# Variants of an Antibody Fv on a Ktedonobacter DUF4162 Domain

## The covered surface

The antibody covers a mixed patch of its target, a DUF4162 domain-containing protein from Ktedonobacter sp. Two helices supply mostly polar side chains, and the loops beside them add greasy ones, with a short stretch of strand at the edge. Both the structures and the binding effects described here are computed from predicted complexes; nothing has been measured.

Target sequence: MRSSSRWEVEAANPEQVCRLLAQVPILRSVTIEQGLVVIDAPHIRGRDLIHYLAQNNIWPESVRRGEEDLEHIFLRLTDKEAGL

Starting Fv, heavy then light chain: VH: EVQLVQSGAELKKPGESLKISCKASGYFSTREFIVWVRQMPGEGLEWMGSINVGTLKPRYSLSFEGRVTFSVDKSTTTAYLQWSSLKVSDSAIYYCAREGVPEDDDDDTNPWGQGTLVTVSS VL: DIVMTQSPSSLSASVGDRVTITCRASQSVSSFFNWYQQKPGKAPKVLIYAADNLESGIPSRFSGSGSGSHFTLTISSLQPEDFATYYCQEIFNPKKYTFGQGTKVEIK

Modelled complex:
Amino acid sequence: MRSSSRWEVEAANPEQVCRLLAQVPILRSVTIEQGLVVIDAPHIRGRDLIHYLAQNNIWPESVRRGEEDLEHIFLRLTDKEAGL
Amino acid sequence: EVQLVQSGAELKKPGESLKISCKASGYFSTREFIVWVRQMPGEGLEWMGSINVGTLKPRYSLSFEGRVTFSVDKSTTTAYLQWSSLKVSDSAIYYCAREGVPEDDDDDTNPWGQGTLVTVSS
Amino acid sequence: DIVMTQSPSSLSASVGDRVTITCRASQSVSSFFNWYQQKPGKAPKVLIYAADNLESGIPSRFSGSGSGSHFTLTISSLQPEDFATYYCQEIFNPKKYTFGQGTKVEIK
Repeated sequence: MRSSSRWEVEAANPEQVCRLLAQVPILRSVTIEQGLVVIDAPHIRGRDLIHYLAQNNIWPESVRRGEEDLEHIFLRLTDKEAGL
Repeated sequence: EVQLVQSGAELKKPGESLKISCKASGYFSTREFIVWVRQMPGEGLEWMGSINVGTLKPRYSLSFEGRVTFSVDKSTTTAYLQWSSLKVSDSAIYYCAREGVPEDDDDDTNPWGQGTLVTVSS
Repeated sequence: DIVMTQSPSSLSASVGDRVTITCRASQSVSSFFNWYQQKPGKAPKVLIYAADNLESGIPSRFSGSGSGSHFTLTISSLQPEDFATYYCQEIFNPKKYTFGQGTKVEIK
């Protein structure tokens, strides 16, 4: 099983960013969640991601490493079900 | 388990067309790509490009754009590499590989096919 | 085009030796970089992805390091099954991903 980390990109055009990043072979998934571009990636540095985006003329408002994992996703899902 | 099985060796003449196949076991997801790689005899590896198996949108290396066509038949989970007019310089082994498959404990992400030998001679 | 230059082009080593292969990119590719192994008559396989991430199922004697334009593949203790040609590849330029020319590792 490959290790992974979560990245969150805030950009003016999340769909454009998502389409660009979906082309990158080492990025395991790229989705849009609540208006943010969410990336599941191997171990990479934030400056590597920023460099790639800038190379493609994408200038995000922010790029941050998320700490979300299966436990965090599970807690969000249980919060939604608790409203039942 | 994820496997790619490529079509058999081809012996062709210059100017002929050719379509070789790469059949995937199991299910395609919309995030998968089939990548094509050329290896000329005694040489290294060359990335030819890829095709998204969900959108069917190909991406060609600048070295191969206009010279080859990628396609996918979703119903048979088969990717194709195609030339309209072969040259002697197209003689090579052609590999396909999967990329972007969600990982499982037993899955081999980015598996490679066994290669298809294409020989073009007059 | 990004030019990927491997060193050495070939080497001979004994079982148990530490083997180091380098790859230099003509411009920065950040960590968008993979290492592959290809045995004679076989398809290539990924060893290391994103510069230093070990692929599942690959022995821990393999490691990758580097970022930017200078990368290293290390085999800490060469085994008989490690005879192969090793390729680096940048996956930074979406117009054309480039492999290095390869490094052939032979037992002596």

Residues are numbered sequentially along each chain as shown. The prefixes H: and L: mark the binder's heavy and light chains; residues without a prefix belong to the target.

One helix contributes L20 to Q23 and runs into the loop V24 to L27, followed by R28 and S29. The other contributes D48, H51, Y52, Q55 and N56, and the loop P42 to R45 lies nearby. In the starting design, L:F32 sits among V24, I26, D48 and Y52, while L:F92 covers H51, Y52 and Q55. L:S30 and L:S31 hydrogen-bond to H51 and D48, and H:R59 to Q23. This design is the first incumbent.

## L:S30T with L:S56F

L:S30, in CDR-L1, lies against D48 and hydrogen-bonds to H51. L:S56, in CDR-L2, only grazes M1. One swap adds a methyl group to a small hydroxyl side chain; the other puts a large aromatic ring in place of a serine.

Per the model, the pair probably lowers affinity for the target, and the incumbent stays. The predicted pose is too uncertain to compare contacts, so they neither explain the result nor divide it between the swaps.

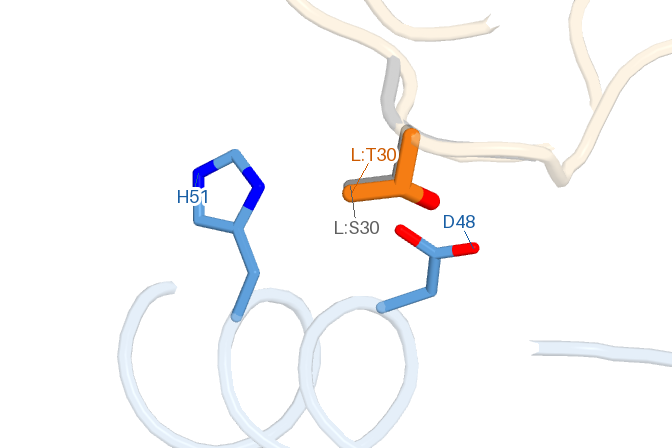
Close-up of L:S30T near target residues D48 and H51, with the old side chain in gray, the new one in orange and the target's residues in blue. In every panel, a dashed line is a polar contact in that particular model; the text counts only contacts that most of the models share.

## H:N52L with L:P94N

H:N52, in CDR-H2, has no lasting contact with the target. L:P94, in CDR-L3, lightly touches Q23, Y52 and N56. The swaps make the first position greasy and the second polar.

The binder bearing both swaps is predicted to outperform the incumbent by a wide margin, and it becomes the new incumbent. L:N94 now hydrogen-bonds to N56, while H:L52 still lacks a steady contact. Elsewhere, H:F33 reaches Q23, L:F32 reaches I44, and L:Y49 trades its contacts with R28 and P42 for one with H43. The new polar pairing at N56 may help, but the two swaps are not separated.

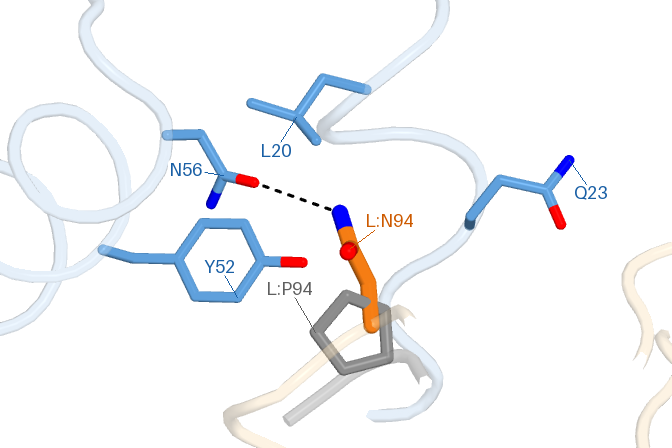
Close-up of L:P94N near target residues L20, Q23, Y52 and N56.

## H:L52F with H:R59L

Both positions are in CDR-H2. H:L52 makes no steady contact, whereas H:R59 hydrogen-bonds to Q23 through both its side chain and its backbone. The swaps enlarge the first side chain and remove the charge from the second.

The effect of this pair on target engagement is predicted to be a large reduction relative to the incumbent, which stays. H:L59 still touches Q23 but makes neither hydrogen bond, and L:N94 turns from N56 to Q23. A likely reason is that leucine cannot satisfy a polar glutamine as arginine can, though H:L52F may contribute.

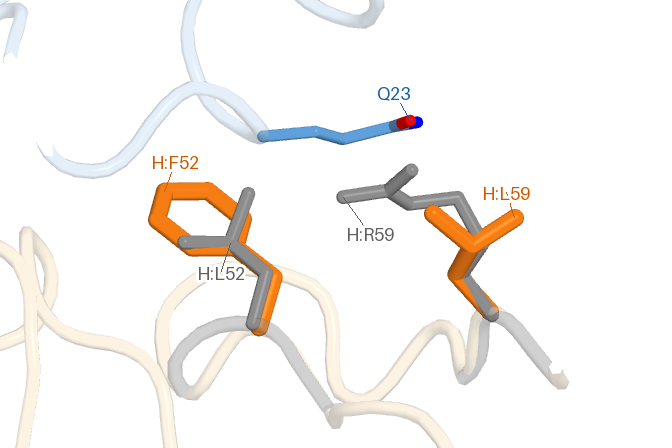
Close-up of H:R59L and H:L52F near target residue Q23.

## H:R31N with L:I91L

H:R31, in CDR-H1, rests on S29. L:I91, in CDR-L3, presses on I26. The first swap shortens the side chain and removes its positive charge; the second only changes where a greasy side chain branches.

The variant is predicted to lose much of its affinity, so the incumbent stays. H:N31 has no steady contact, and L:L91 moves from I26 to P25. L:Y97 gains a hydrogen bond to the backbone of Q23, while L:S67 loses its bond to R45. The weaker hold on S29 and I26 may matter, but the swaps cannot be ranked.

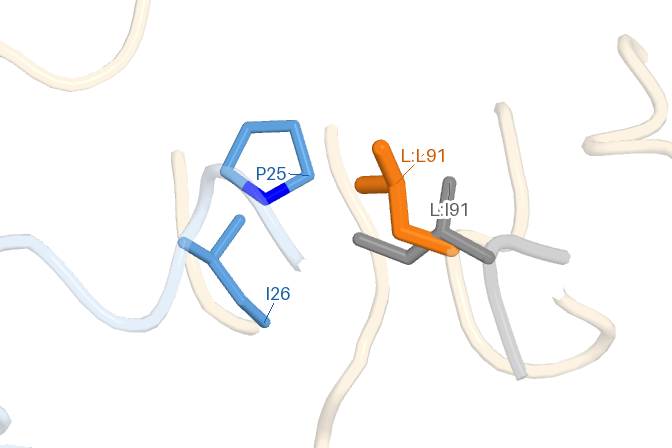
Close-up of L:I91L near target residues P25 and I26.

## H:E103S with L:N94P

H:E103, in CDR-H3, lightly touches R28, and L:N94 hydrogen-bonds to N56. One swap removes a negative charge near an arginine; the other restores the starting proline.

Per the model, the pair probably lowers affinity sharply, and the incumbent is kept. No dependable pose is available for the new contacts. Losing the asparagine's side-chain amide could cost the bond to N56, and losing the glutamate removes a charge suited to R28. Either could be responsible.

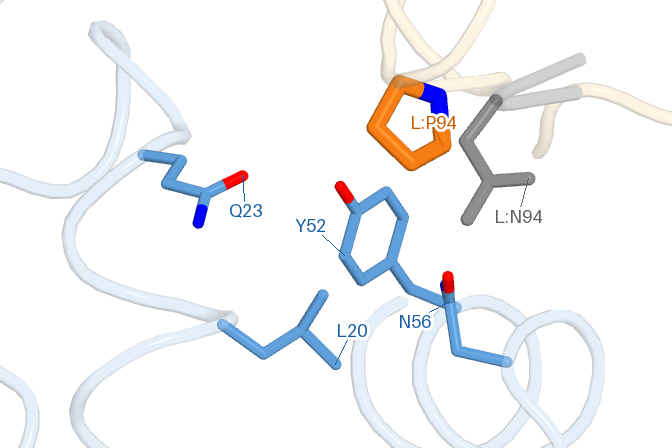
Close-up of L:N94P near target residues L20, Q23, Y52 and N56.

## H:R31T with H:F33V

Both positions are in CDR-H1. H:R31 rests on S29, and H:F33 covers A22, Q23 and P25. The swaps replace a long cation with a small polar residue and an aromatic ring with a smaller aliphatic group.

The binder bearing both swaps is predicted to perform about like the incumbent, which is retained. H:T31 has no steady contact and H:V33 keeps only Q23. Around them, H:S50 and the backbone of H:K57 gain hydrogen bonds to Q23, and H:L52 now touches it. Against that, H:R59 loses its side-chain bond to Q23, L:F32 leaves I44, and L:S67 loses R45. The gains around Q23 may offset the losses.

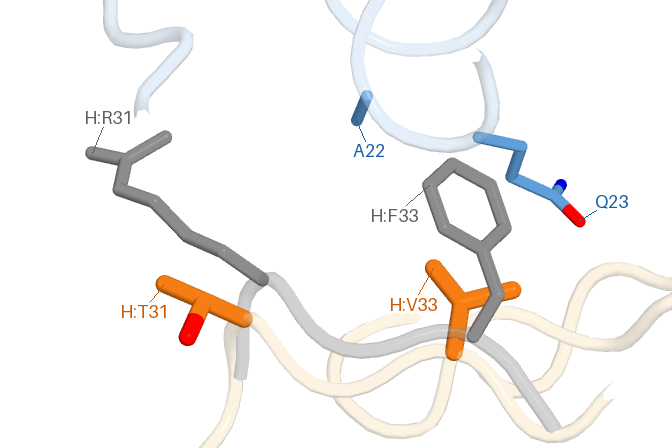
Close-up of H:F33V and H:R31T near target residues A22 and Q23.

## L:Y49T

L:Y49 is a framework residue beside CDR-L2. It lies against H43 and hydrogen-bonds to it. Threonine is much smaller and has no ring, though it keeps a hydroxyl.

The effect of this swap on target engagement is predicted to be an improvement over the incumbent, so L:T49 is carried forward. The contacts with H43 disappear and the threonine touches I26 instead. The contact list alone does not account for a gain; relief of crowding around the bulky tyrosine is one possibility.

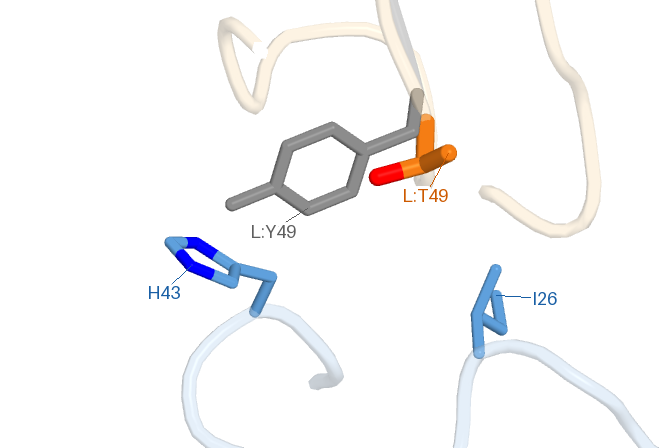
Close-up of L:Y49T near target residues I26 and H43.

## H:V101A

H:V101, in CDR-H3, has no steady contact in the incumbent, although it lies near the loop from P25 to R28. The swap trims it to a single methyl group.

This variant is predicted to keep its affinity, with no meaningful difference from the incumbent, which stays. H:A101 makes no steady contact either. With no clear contact to lose, a smaller side chain might be expected to change little.

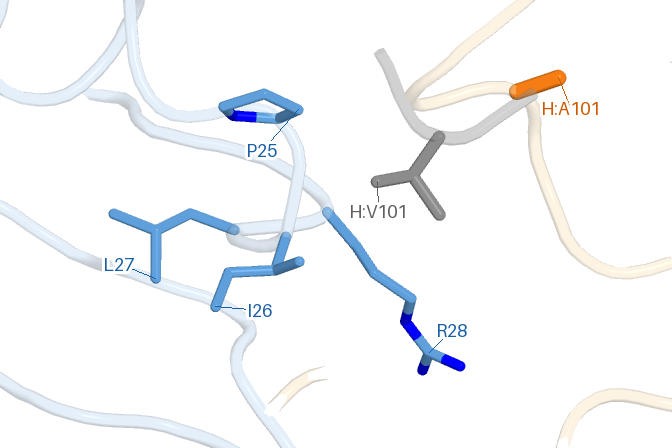
Close-up of H:V101A near target residues P25, I26, L27 and R28.

## H:D104S with L:S28Q

H:D104, in CDR-H3, makes no steady contact. L:S28, in CDR-L1, grazes H51. The swaps remove a negative charge from the heavy chain and lengthen a polar side chain on the light chain.

Per the model, the pair probably lowers affinity by a large margin, leaving the incumbent in place. The binder settles into a different pose, in which the backbone of L:Q28 hydrogen-bonds to Q55, while H:S104 still touches nothing steadily. The extra length at L:28 may be hard to fit beside the helix, but this pair does not show which swap is at fault.

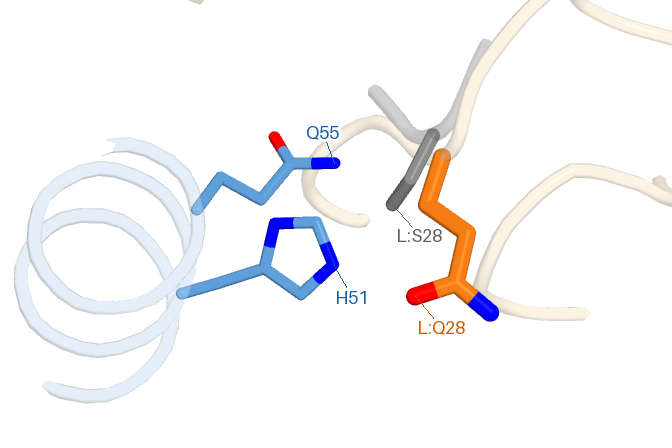
Close-up of L:S28Q near target residues H51 and Q55.

## H:G54S with L:S28Q

H:G54, in CDR-H2, has no steady contact, and L:S28 again grazes H51. Here a serine side chain replaces the bare glycine, alongside the same light-chain swap.

The binder bearing both swaps is predicted to underperform the incumbent badly, and it is not carried forward. The pose is too uncertain to list new contacts. The result is consistent with trouble at L:28, but says little about H:G54S.

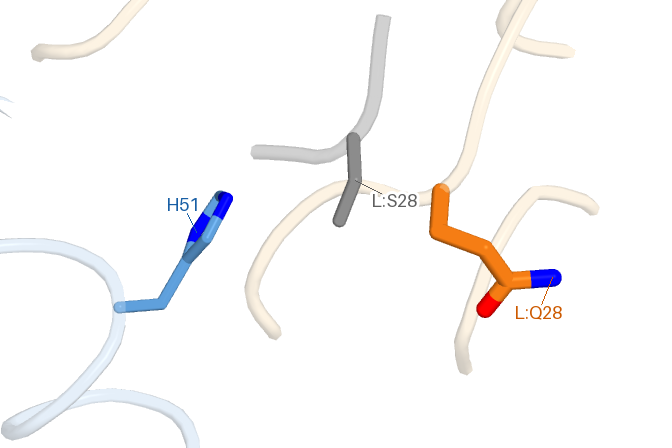
Close-up of L:S28Q near target residue H51.

## L:S28Q

The same light-chain swap now stands alone, again replacing a serine that only grazes H51.

The effect on target engagement is predicted to be a large reduction relative to the incumbent, which stays. The pose shifts once more, and L:Q28 makes only light contact with H51 and Q55. This swap is therefore enough by itself to produce a poor prediction. Its greater size is a plausible cause, and the effects of H:D104S and H:G54S remain open.

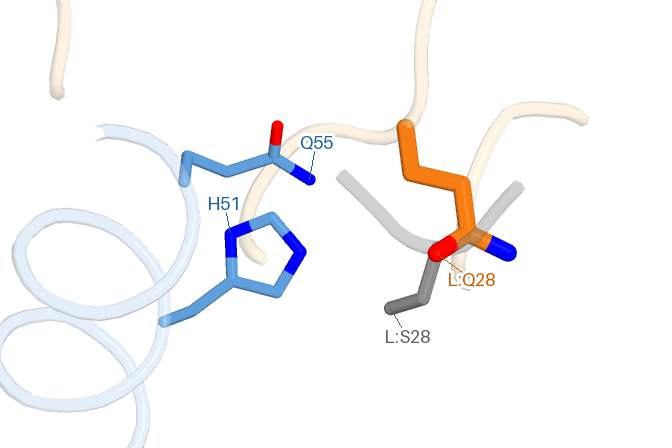
Close-up of L:S28Q near target residues H51 and Q55.

## L:S31N with L:Y97F

L:S31, in CDR-L1, hydrogen-bonds to D48. L:Y97, in CDR-L3, lightly touches Q23 and P25. The first swap substitutes a larger polar group; the second removes a hydroxyl from an aromatic ring.

The variant is predicted to lose a great deal of affinity, so the incumbent stays. L:N31 bonds to the backbone of H43 instead of to D48, and L:F97 has no steady contact. L:F32 also leaves D48, and L:I91 leaves I26. The loss of polar contact with the acidic D48 may contribute, but the swaps are not separated.

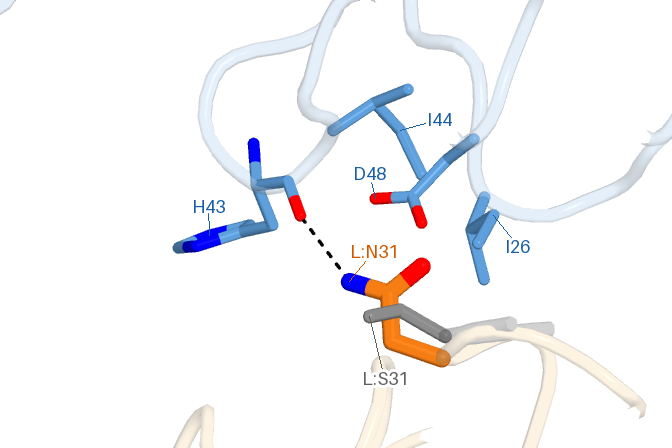
Close-up of L:S31N near target residues I26, H43, I44 and D48.

## H:S29R with H:D104S

H:S29, in CDR-H1, and H:D104, in CDR-H3, both lack steady contacts. One swap adds a positive charge and the other removes a negative one.

Per the model, the pair probably boosts affinity for the target, and both swaps enter the new incumbent. Neither new residue touches the target steadily. The visible change is at H:R31, whose side chain gains hydrogen bonds to the backbones of A22, V24 and L27. The altered charge may favor this arrangement indirectly, but the contacts do not show how, or which swap matters.

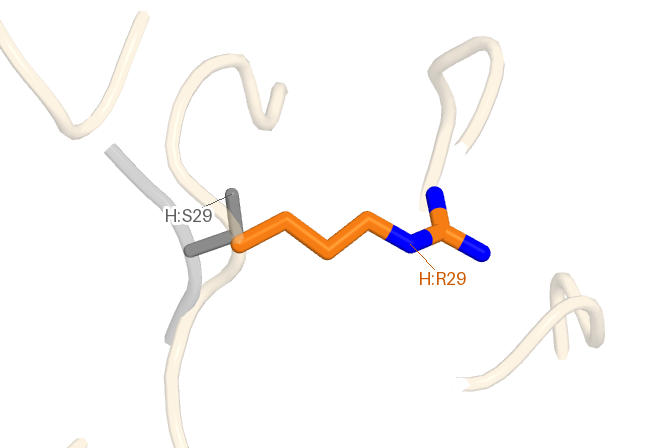
Close-up of H:S29R, with no target residue close enough to be drawn.

## L:F32I

L:F32, in CDR-L1, touches V24, I26, D48 and Y52, joining the loop to the second helix. Isoleucine is also greasy but lacks the flat aromatic ring.

The binder bearing this swap is predicted to underperform the incumbent by a wide margin, and the incumbent stays. L:I32 reaches only I26 and I44. L:S30 loses its bond to H51, H:R59 loses its bond to the Q23 backbone, and L:F92 moves from H51 toward V24 and I26. A new bond from L:S31 to R45 does not appear to compensate. The smaller side chain probably cannot span the same surface.

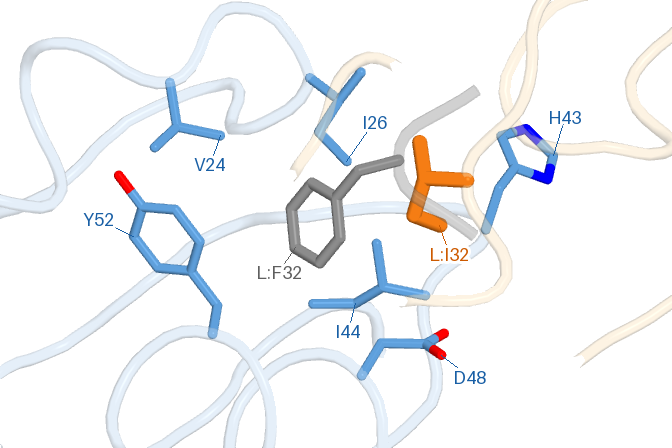
Close-up of L:F32I near target residues V24, I26, H43, I44, D48 and Y52.

## H:L56S with L:I91L

H:L56, in CDR-H2, has no steady contact, while L:I91 presses on I26. The swaps make the first position small and polar and reshape the greasy side chain at the second.

The effect of the pair on target engagement is predicted to be a reduction relative to the incumbent, which is kept. H:S56 remains without steady contact, and L:L91 leaves I26 for a light touch on P25. H:R31 gains a bond to the backbone of L21, and L:Y97 settles on P25. Lost contact with I26 is a reasonable suspect, though H:L56S could also matter.

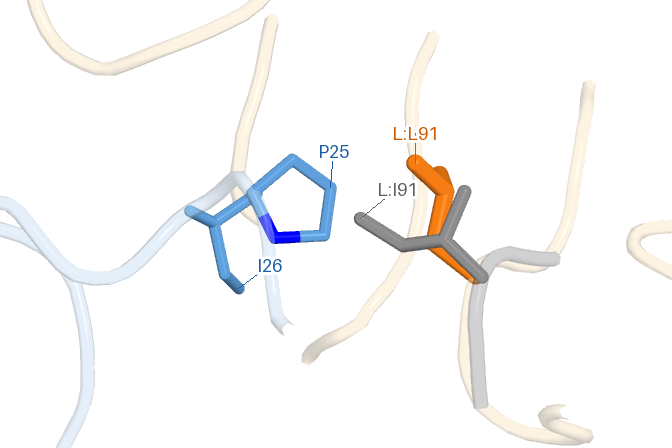
Close-up of L:I91L near target residues P25 and I26.

## H:F33S with H:G100R

H:F33, in CDR-H1, covers Q23, V24 and P25. H:G100, in CDR-H3, lightly touches P25. The swaps replace an aromatic ring with a small polar group and a bare glycine with a long cation.

This variant is predicted to lose affinity, and the incumbent stays. H:S33 has no steady contact, and H:R100 touches P25 no more firmly than glycine does. H:R31 also loses its bonds to the backbones of A22 and V24. Serine offers little greasy surface to V24 and P25, which may explain part of the loss.

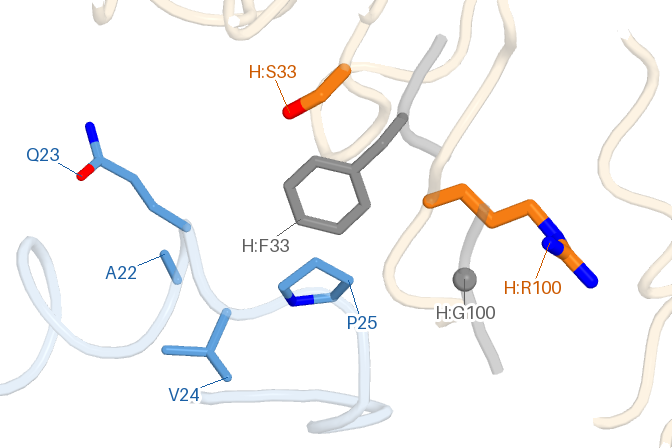
Close-up of H:F33S and H:G100R near target residues A22, Q23, V24 and P25.

## L:I91V with L:F92Y

Both positions are in CDR-L3. L:I91 presses on I26, and L:F92 covers H51, Y52 and Q55. Valine is slightly smaller than isoleucine, and tyrosine adds a hydroxyl to the phenylalanine ring.

Per the model, the pair probably lowers affinity sharply, so the incumbent remains. The pose is too uncertain to reveal replacement contacts. Both changes are modest in chemistry, and the prediction does not show which one the interface fails to accept.

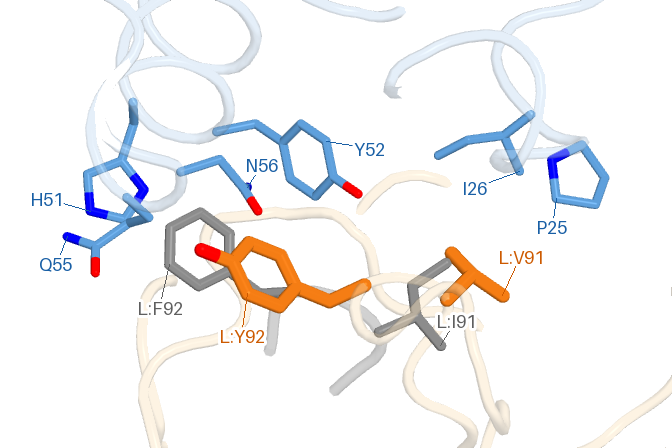
Close-up of L:F92Y and L:I91V near target residues P25, I26, H51, Y52, Q55 and N56.

## The best design

The best design carries H:S29R, H:N52L, H:D104S, L:Y49T and L:P94N, and is predicted to bind far better than the starting Fv.

Final Fv, heavy then light chain: VH: EVQLVQSGAELKKPGESLKISCKASGYFRTREFIVWVRQMPGEGLEWMGSILVGTLKPRYSLSFEGRVTFSVDKSTTTAYLQWSSLKVSDSAIYYCAREGVPESDDDDTNPWGQGTLVTVSS VL: DIVMTQSPSSLSASVGDRVTITCRASQSVSSFFNWYQQKPGKAPKVLITAADNLESGIPSRFSGSGSGSHFTLTISSLQPEDFATYYCQEIFNNKKYTFGQGTKVEIK

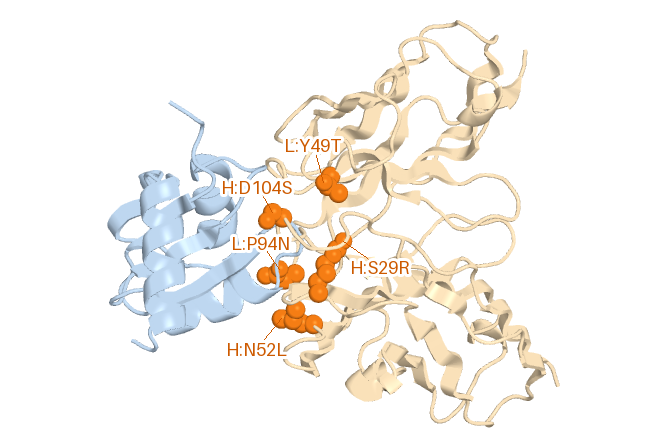
The whole final complex, with the target in pale blue, the binder in pale orange and the side chains that differ from the start as orange spheres.

## What this target wants from a binder

The predictions favor a heavy chain that grips the end of the first helix and the loop after it. There, H:R31 bonds to the backbones of A22, V24 and L27, and H:R59 to that of Q23. Long, positively charged side chains suit these positions, although H:R31T with H:F33V was predicted to be neutral in an earlier incumbent. At H:33 a greasy side chain seems preferable to serine, with phenylalanine and valine both tolerated in the paired variants. H:E103 places a negative charge against R28, which looks worth keeping.

On the light chain, L:F32 is the clearest requirement: a broad aromatic ring between V24, I26, D48 and Y52, for which isoleucine is a poor substitute. L:F92 covers H51, Y52 and Q55, and L:I91 meets I26. Variants altering these two fare poorly in every prediction, but always with another swap present. Small hydroxyl side chains at L:30 and L:31 suit H51 and D48, and asparagine at L:94 suits N56, again with the doubt that paired swaps leave.

Two lessons come from single swaps. Glutamine at L:28 is best avoided, and threonine is favored over tyrosine at L:49, even though it gives up contact with H43. A better design need not touch more at every position. H:S29R and H:D104S make the same point more tentatively, since together they accompany a predicted gain without steady contacts of their own.